Engineer: The target is a DUF1801 domain-containing protein from an unclassified Virgibacillus.

Target sequence: MYGQKTQETDNSVIEFIENGESIERREEAYMLIDVFSEVTGYDPKMWRTGIIGFGKYNYYFPSGHEGEAPLVGFSPRKAKIGLYIEVEDIQCGELLKQLGPYTVGKYCMYINKVEDIHLDTLKAVVKRSVANLQEKHPHGD

Starting minibinder: SELEILRELISVLEEIAPKLAQGEEVTEEDFNRAREAMSRSEELKEPGQKSLDALRMMKAAAEEGLPPRPEIVENALRKNGYGRLYDEAYGSR

Structure prediction before any mutation:
Amino acid sequence: MYGQKTQETDNSVIEFIENGESIERREEAYMLIDVFSEVTGYDPKMWRTGIIGFGKYNYYFPSGHEGEAPLVGFSPRKAKIGLYIEVEDIQCGELLKQLGPYTVGKYCMYINKVEDIHLDTLKAVVKRSVANLQEKHPHGD
Amino acid sequence: SELEILRELISVLEEIAPKLAQGEEVTEEDFNRAREAMSRSEELKEPGQKSLDALRMMKAAAEEGLPPRPEIVENALRKNGYGRLYDEAYGSR
């Protein structure tokens, strides 16, 4: 797990979803793909870290290190769904209060079920996050 | 000078962030290097510690399969009111 470079791949998103989760989780993953694709305009891509990502940006450190990361995404995990959405610097606290039940784990946001959250609110958070990242990291795709 | 110490601190911290993003192992030695760099200025101890705390949390998240954003250090500094320090480290380049 720790030793995977953050990298977009051509691996099948559908195979990933079908191999690892319950029928309910699979359906939830497809619903989130529809939501994230609609809001971002990007097709889903598998990342080597196990995230289903939408869009990407390039980053550069002054040290000369560089790489790529997804603009947004999610990871359908056995017990919960991890949301890979950058929310710092976009002042989305009021939107998050309207999202519905979520937990903040030590390192990310989690939701239990897609049916329990307000998808329009999720779309708004994703849209704001993507716009902020694209402003900070101009990118061709 | 103070600017040179700031630049060294940010550089050491941002060597850790790419390692996490590239899947390289991050060890206590990596964190110790950052602690040594931040000890060179009393004014940089708190900003440095906030960045280290964020990096430790992201290391743990990466071990659970959620890779860190490459902006970990910048975000930690801005969240805690130290965004100007980050800008200064890069603004004179």

Analyst: All structures and binding effects here are computed predictions, untested by experiment.

Engineer: Does predicted binding survive swapping the binder's Pro70 to Tyr, Glu71 to Leu and Lys79 to Tyr, all in helix 4?

Analyst: The starting binder has no reliable placement on the target, so these residues have no assignable contacts. No, predicted binding weakens. The added hydrophobic surface doesn't settle the placement, and the start remains the parent sequence.

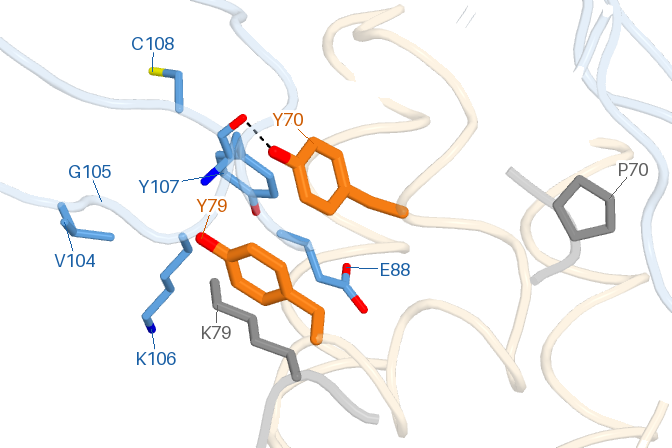
Binder swaps Pro70 to Tyr and Lys79 to Tyr near target Glu88, Lys106 and Tyr107, with old side chains gray, new ones orange and target residues blue. Throughout, dashed lines are the polar contacts of just the one model drawn; the text follows the consensus of the predictions, so the two can differ.

Engineer: Does Pro68 to Ala, in a binder loop, do anything to binding at all?

Analyst: Yes, it weakens it in the prediction. Losing proline may loosen the loop, though neither version has dependable contacts to check that against.

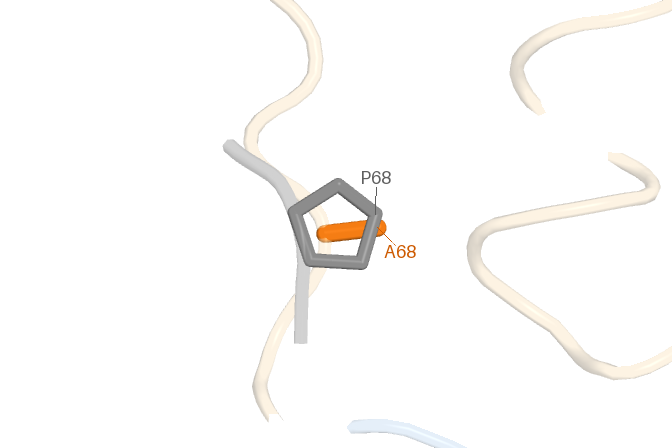
Binder Pro68 to Ala, with no target residue close enough to draw.

Engineer: Should I expect Arg69 to Asp, in the same loop, to boost binding?

Analyst: No, expect a decline. The charge reverses, but with the docking uncertain I can't name a partner that would feel it.

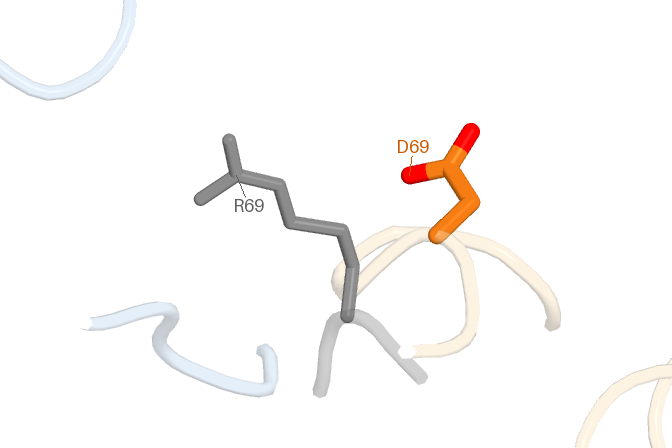
Binder Arg69 to Asp, with no target residue within drawing range.

Engineer: Is the mutant with Leu20 to Trp in helix 1 and Ala60 to Ser in helix 3 worse at binding than the parent sequence?

Analyst: Yes, it's predicted to be worse. One swap adds bulk and the other polarity, and their effects can't be separated.

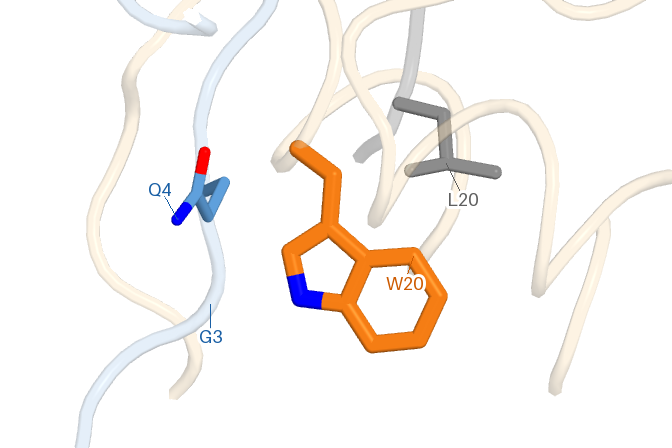
Binder Leu20 to Trp near target Gly3 and Gln4.

Engineer: Does binding survive Lys59 to Arg and Glu64 to Gln, in helix 3, intact?

Analyst: No, it's expected to weaken. The pair keeps a positive charge and removes a negative one, and where the binder sits remains unclear.

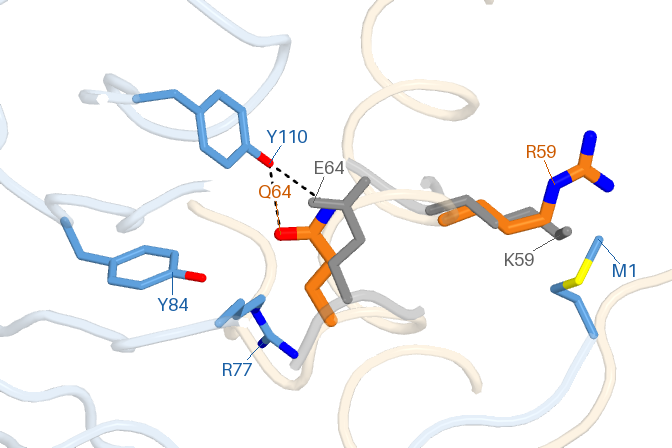
Binder Lys59 to Arg and Glu64 to Gln near target Arg77, Tyr84 and Tyr110.

Engineer: Does Glu64 to Ile alone do anything?

Analyst: Yes, it weakens modelled binding. Both mutants lacking this glutamate decline, so its charge may be useful, but no trustworthy contact explains why.

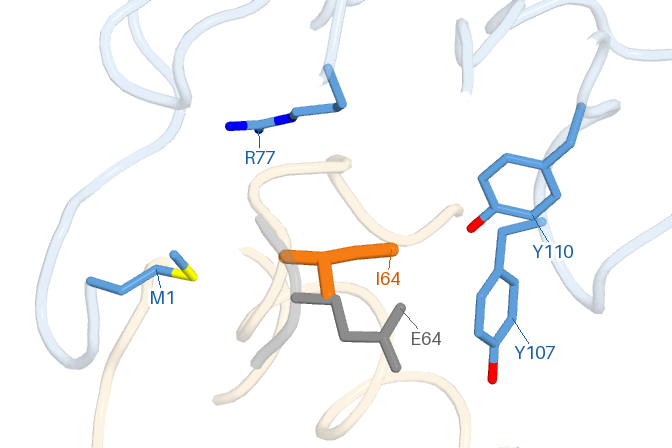
Binder Glu64 to Ile near target Arg77, Tyr107 and Tyr110.

Engineer: Should I expect a boost from Pro67 to Phe in the binder loop?

Analyst: No, expect weaker binding. Trading proline's rigidity for an aromatic ring yields no convincing interface.

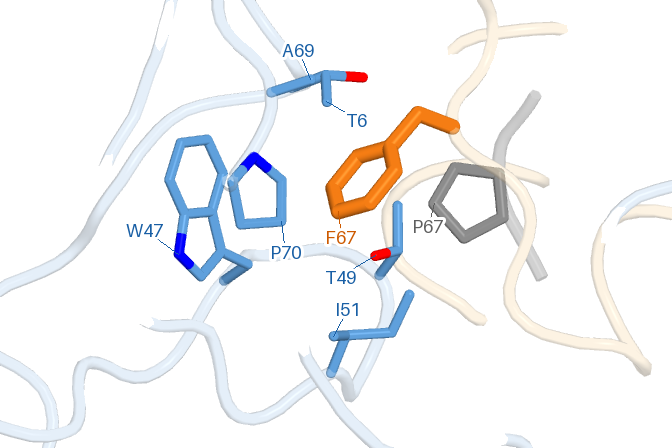
Binder Pro67 to Phe near target Trp47, Thr49 and Ile51.

Engineer: Is the mutant with Gln22 to Glu in helix 1, plus Lys59 to Gln and Ala62 to Met in helix 3, worse?

Analyst: Yes, worse by prediction. The binder becomes more negative, but its position is too uncertain to suggest a cause. The parent sequence is still the start.

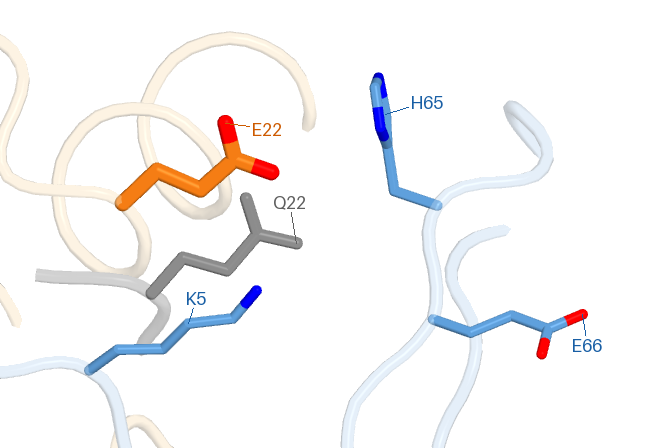
Binder Gln22 to Glu near target Lys5, His65 and Glu66.

Engineer: Does binding survive Met57 to Glu, in helix 3?

Analyst: The methionine has no assignable partner. Yes, predicted binding survives, and it improves. Glu57 rests against target Lys106 and Tyr107, making a salt bridge to the lysine and a hydrogen bond to the tyrosine. Methionine can't supply that charge pairing, which probably helps anchor the binder. This becomes the parent sequence.

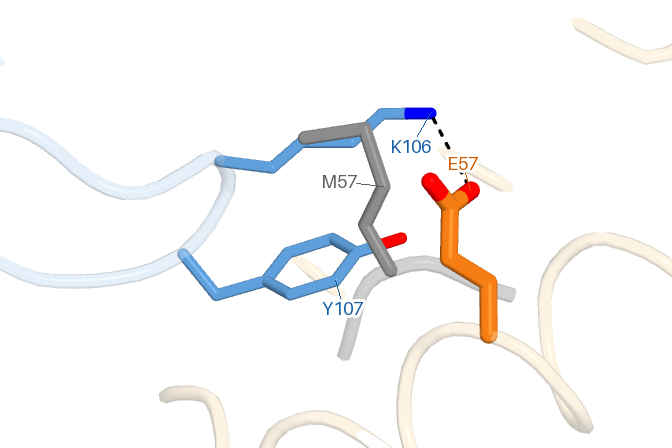
Binder Met57 to Glu near target Lys106 and Tyr107.

Engineer: Does Pro18 to Ile in helix 1, with Pro68 to Tyr in the loop, change binding at all?

Analyst: Pro18 lies against target Phe61, and Pro68 against target Tyr107. Yes, the pair weakens predicted binding, and the docking becomes uncertain again. Either larger side chain might crowd its aromatic neighbour.

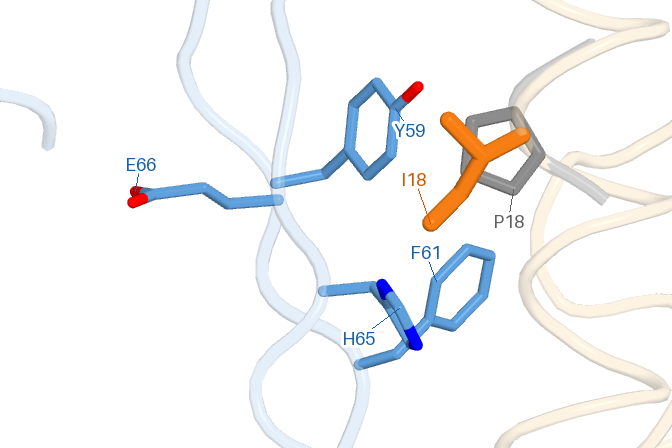
Binder Pro18 to Ile near target Tyr59, Phe61 and His65.

Engineer: Should I expect Pro18 to Met, with the loop swap Gly65 to Asp, to boost binding?

Analyst: Pro18 meets target Phe61, while Gly65 just grazes target Arg77. No, expect a steep decline. No dependable interface remains, although aspartate might seem a natural partner for that arginine. Either swap could be responsible.

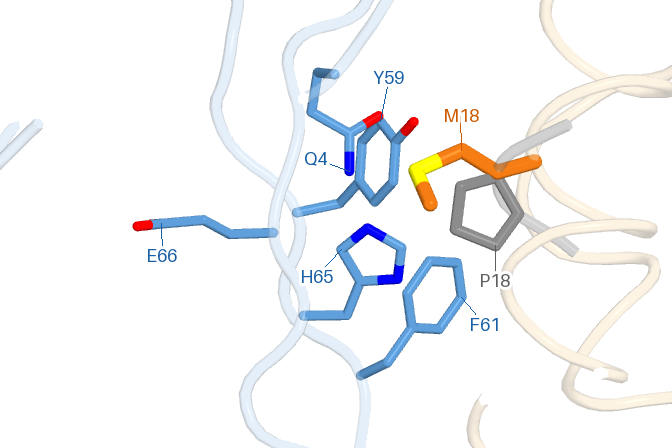
Binder Pro18 to Met near target Tyr59, Phe61 and His65.

Engineer: Is the Tyr86 to Phe mutant, in helix 5, worse than the parent sequence?

Analyst: Tyr86 leans on target Pro62. No, they're comparable in predicted binding. Phe86 keeps no consistent contact, which suggests this one contributes little. The parent sequence retains tyrosine.

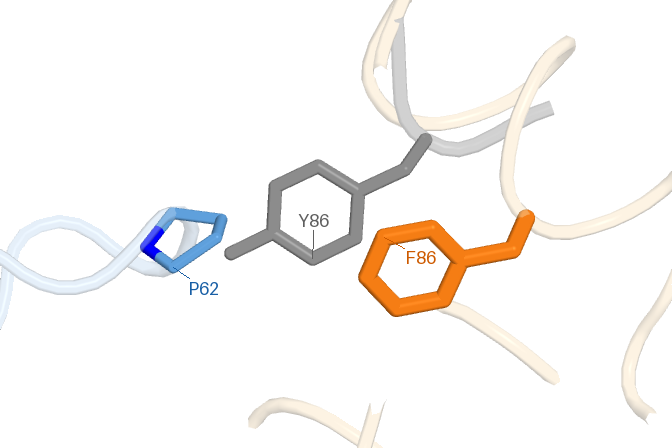
Binder Tyr86 to Phe near target Pro62.

Engineer: Does binding survive Gly65 to Gln on its own?

Analyst: That's the glycine brushing target Arg77. No, predicted binding weakens sharply, and the binder loses its defined placement. Both mutants replacing Gly65 fall heavily, so the loop may need glycine's small size or unusual backbone angles.

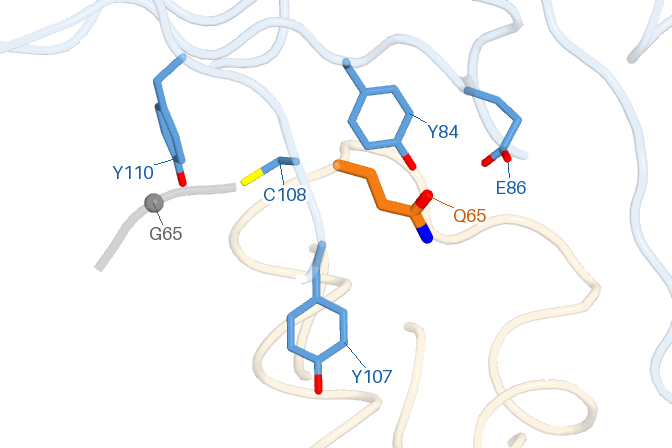
Binder Gly65 to Gln near target Tyr84, Tyr107 and Tyr110.

Engineer: Do Pro18 to Ala and Ala21 to Ile in helix 1, with Ile72 to Thr in helix 4, do anything to binding?

Analyst: Pro18 sits against target Phe61, Ala21 skims target Tyr59, and Ile72 contacts target Tyr107. Yes, they greatly strengthen predicted binding, and all three enter the parent sequence.

Ile21 nestles against target Tyr59 and Phe61, while Ala18 only brushes those rings and His65. Thr72 keeps the Tyr107 contact. Binder Gln22 gains a hydrogen bond to the target's Glu68 backbone, and binder Pro70 meets target Tyr57. Meanwhile, binder Leu66, Pro68 and Glu74 lose their packing against target Cys108, Tyr107 and Phe61, respectively. Isoleucine plausibly covers the aromatic patch better, and removing proline may steady helix 1, but no swap can be credited alone.

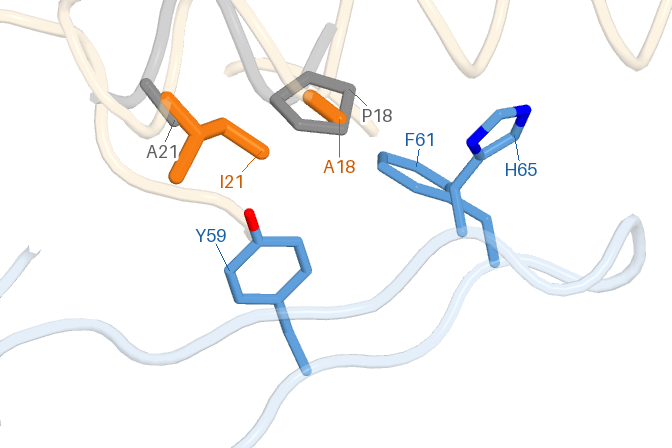
Binder Pro18 to Ala and Ala21 to Ile near target Tyr59, Phe61 and His65.

Engineer: Should I expect a boost from Ala37 to Val in helix 2 and Tyr82 to Met in helix 5?

Analyst: Ala37 has no lasting target contact, and Tyr82 lightly touches target Phe61 and Pro62. Yes, a boost is predicted, and both swaps carry forward. Neither new residue steadily engages the target. Binder Glu14 gains packing against target Ser63, while binder Gln22 loses a backbone hydrogen bond to target Arg48. These contacts don't clearly explain the gain, which may come from how the helices fit together.

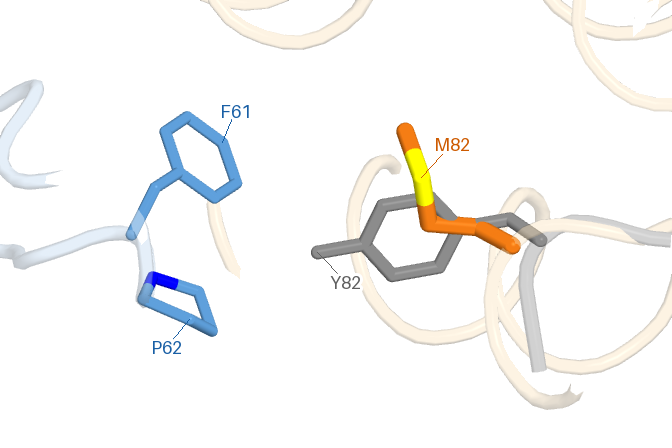
Binder Tyr82 to Met near target Phe61 and Pro62.

Engineer: Is the mutant with Glu14 to Val and Ala18 to His, both in helix 1, worse than the parent sequence?

Analyst: Glu14 lies along target Phe61, Ser63 and His65, hydrogen bonding to the serine's side chain and backbone. Ala18 grazes target Tyr59 and Phe61. Yes, it's predicted to be worse, so neither swap stays.

Val14 still touches Phe61 and His65, but its side chain can't hydrogen bond. His18 contacts target Tyr59 and His65, hydrogen bonding to the tyrosine, and binder Glu71 now meets target Glu86. Binder Ser11 loses its hydrogen bonds to His65, and binder Ala17 leaves Phe61. The losses along helix 1 probably outweigh what histidine adds.

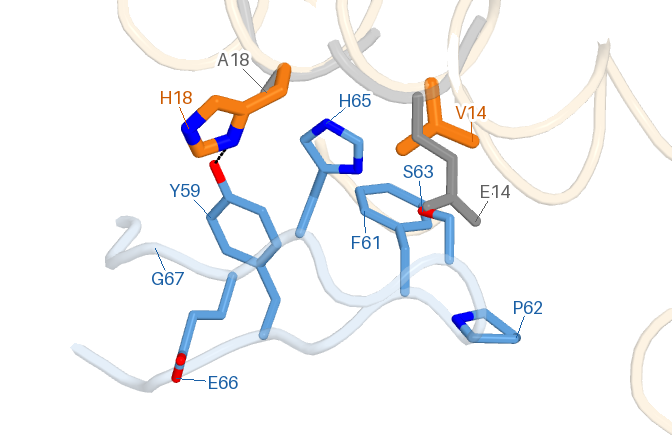
Binder Glu14 to Val and Ala18 to His near target Tyr59, Phe61, Ser63 and His65.

Engineer: Does binding survive Ala17 to Glu in helix 1, Glu57 to Arg in helix 3 and Arg69 to Gln in the loop?

Analyst: Ala17 touches target Phe61, and Glu57 pairs with target Lys106 and Tyr107. Arg69 hydrogen bonds to the target backbone at Pro70, Leu71 and Tyr84, and rests against Tyr84 and Glu86. No, predicted binding drops steeply, leaving no reliable docking. Arg57 may repel Lys106, Gln69 may not reach those backbone groups, and Glu17 would put charge against a nonpolar ring. Their shares can't be separated.

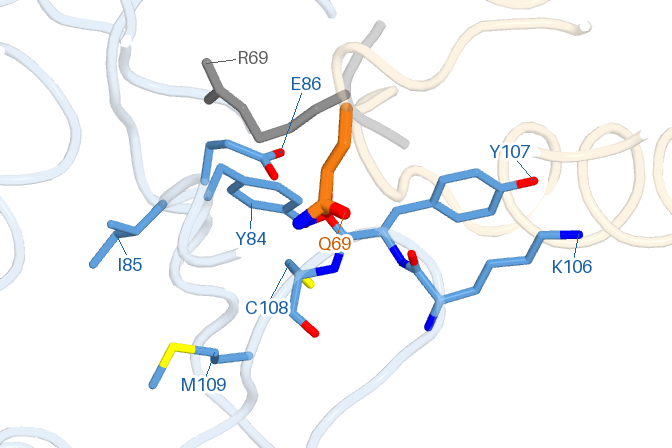
Binder Arg69 to Gln near target Tyr84, Glu86 and Tyr107.

Engineer: Which design comes out best overall?

Analyst: The one carrying Pro18 to Ala, Ala21 to Ile, Ala37 to Val, Met57 to Glu, Ile72 to Thr and Tyr82 to Met. It's predicted to bind far better than the start, with a confidently modelled interface.

Final sequence: SELEILRELISVLEEIAAKLIQGEEVTEEDFNRAREVMSRSEELKEPGQKSLDALREMKAAAEEGLPPRPETVENALRKNGMGRLYDEAYGSR

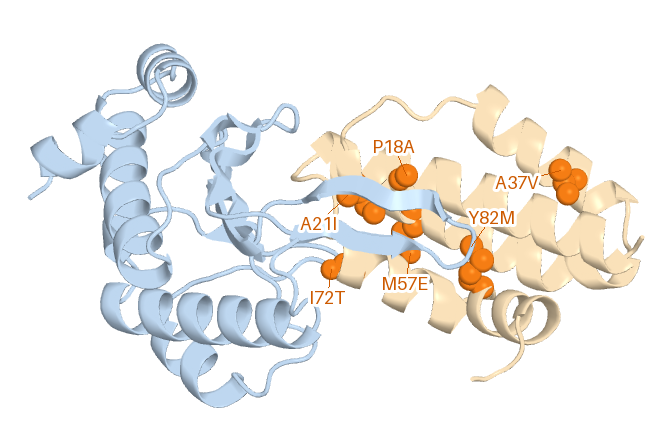
The whole final complex, with the target pale blue, the binder pale orange and side chains that differ from the start as orange spheres.

Engineer: What does this target want from a binder?

Analyst: The predictions favor glutamate at binder position 57, facing target Lys106 and Tyr107, the only gain traced to a single swap. Binder Met58, Ala61 and Thr72 also surround that tyrosine.

Along helix 1, they favor small residues at 17 and 18 and a larger hydrophobic one at 21, over target Tyr59 and Phe61. Polar Ser11, Glu14 and Gln22 flank these, hydrogen bonding to target His65, Ser63 and Tyr59, respectively. In the binder loop, they favor glycine at 65, leucine at 66 against target Gly82, Leu83 and Tyr84, and arginine at 69 reaching the target backbone. Much of this rests on grouped swaps or modelled contacts alone.

They argue most directly against replacing Gly65. With less certainty, they also argue against bulk at binder position 18, charge at 17, a positive residue at 57, and giving up the hydrogen bonds of Glu14 or Arg69.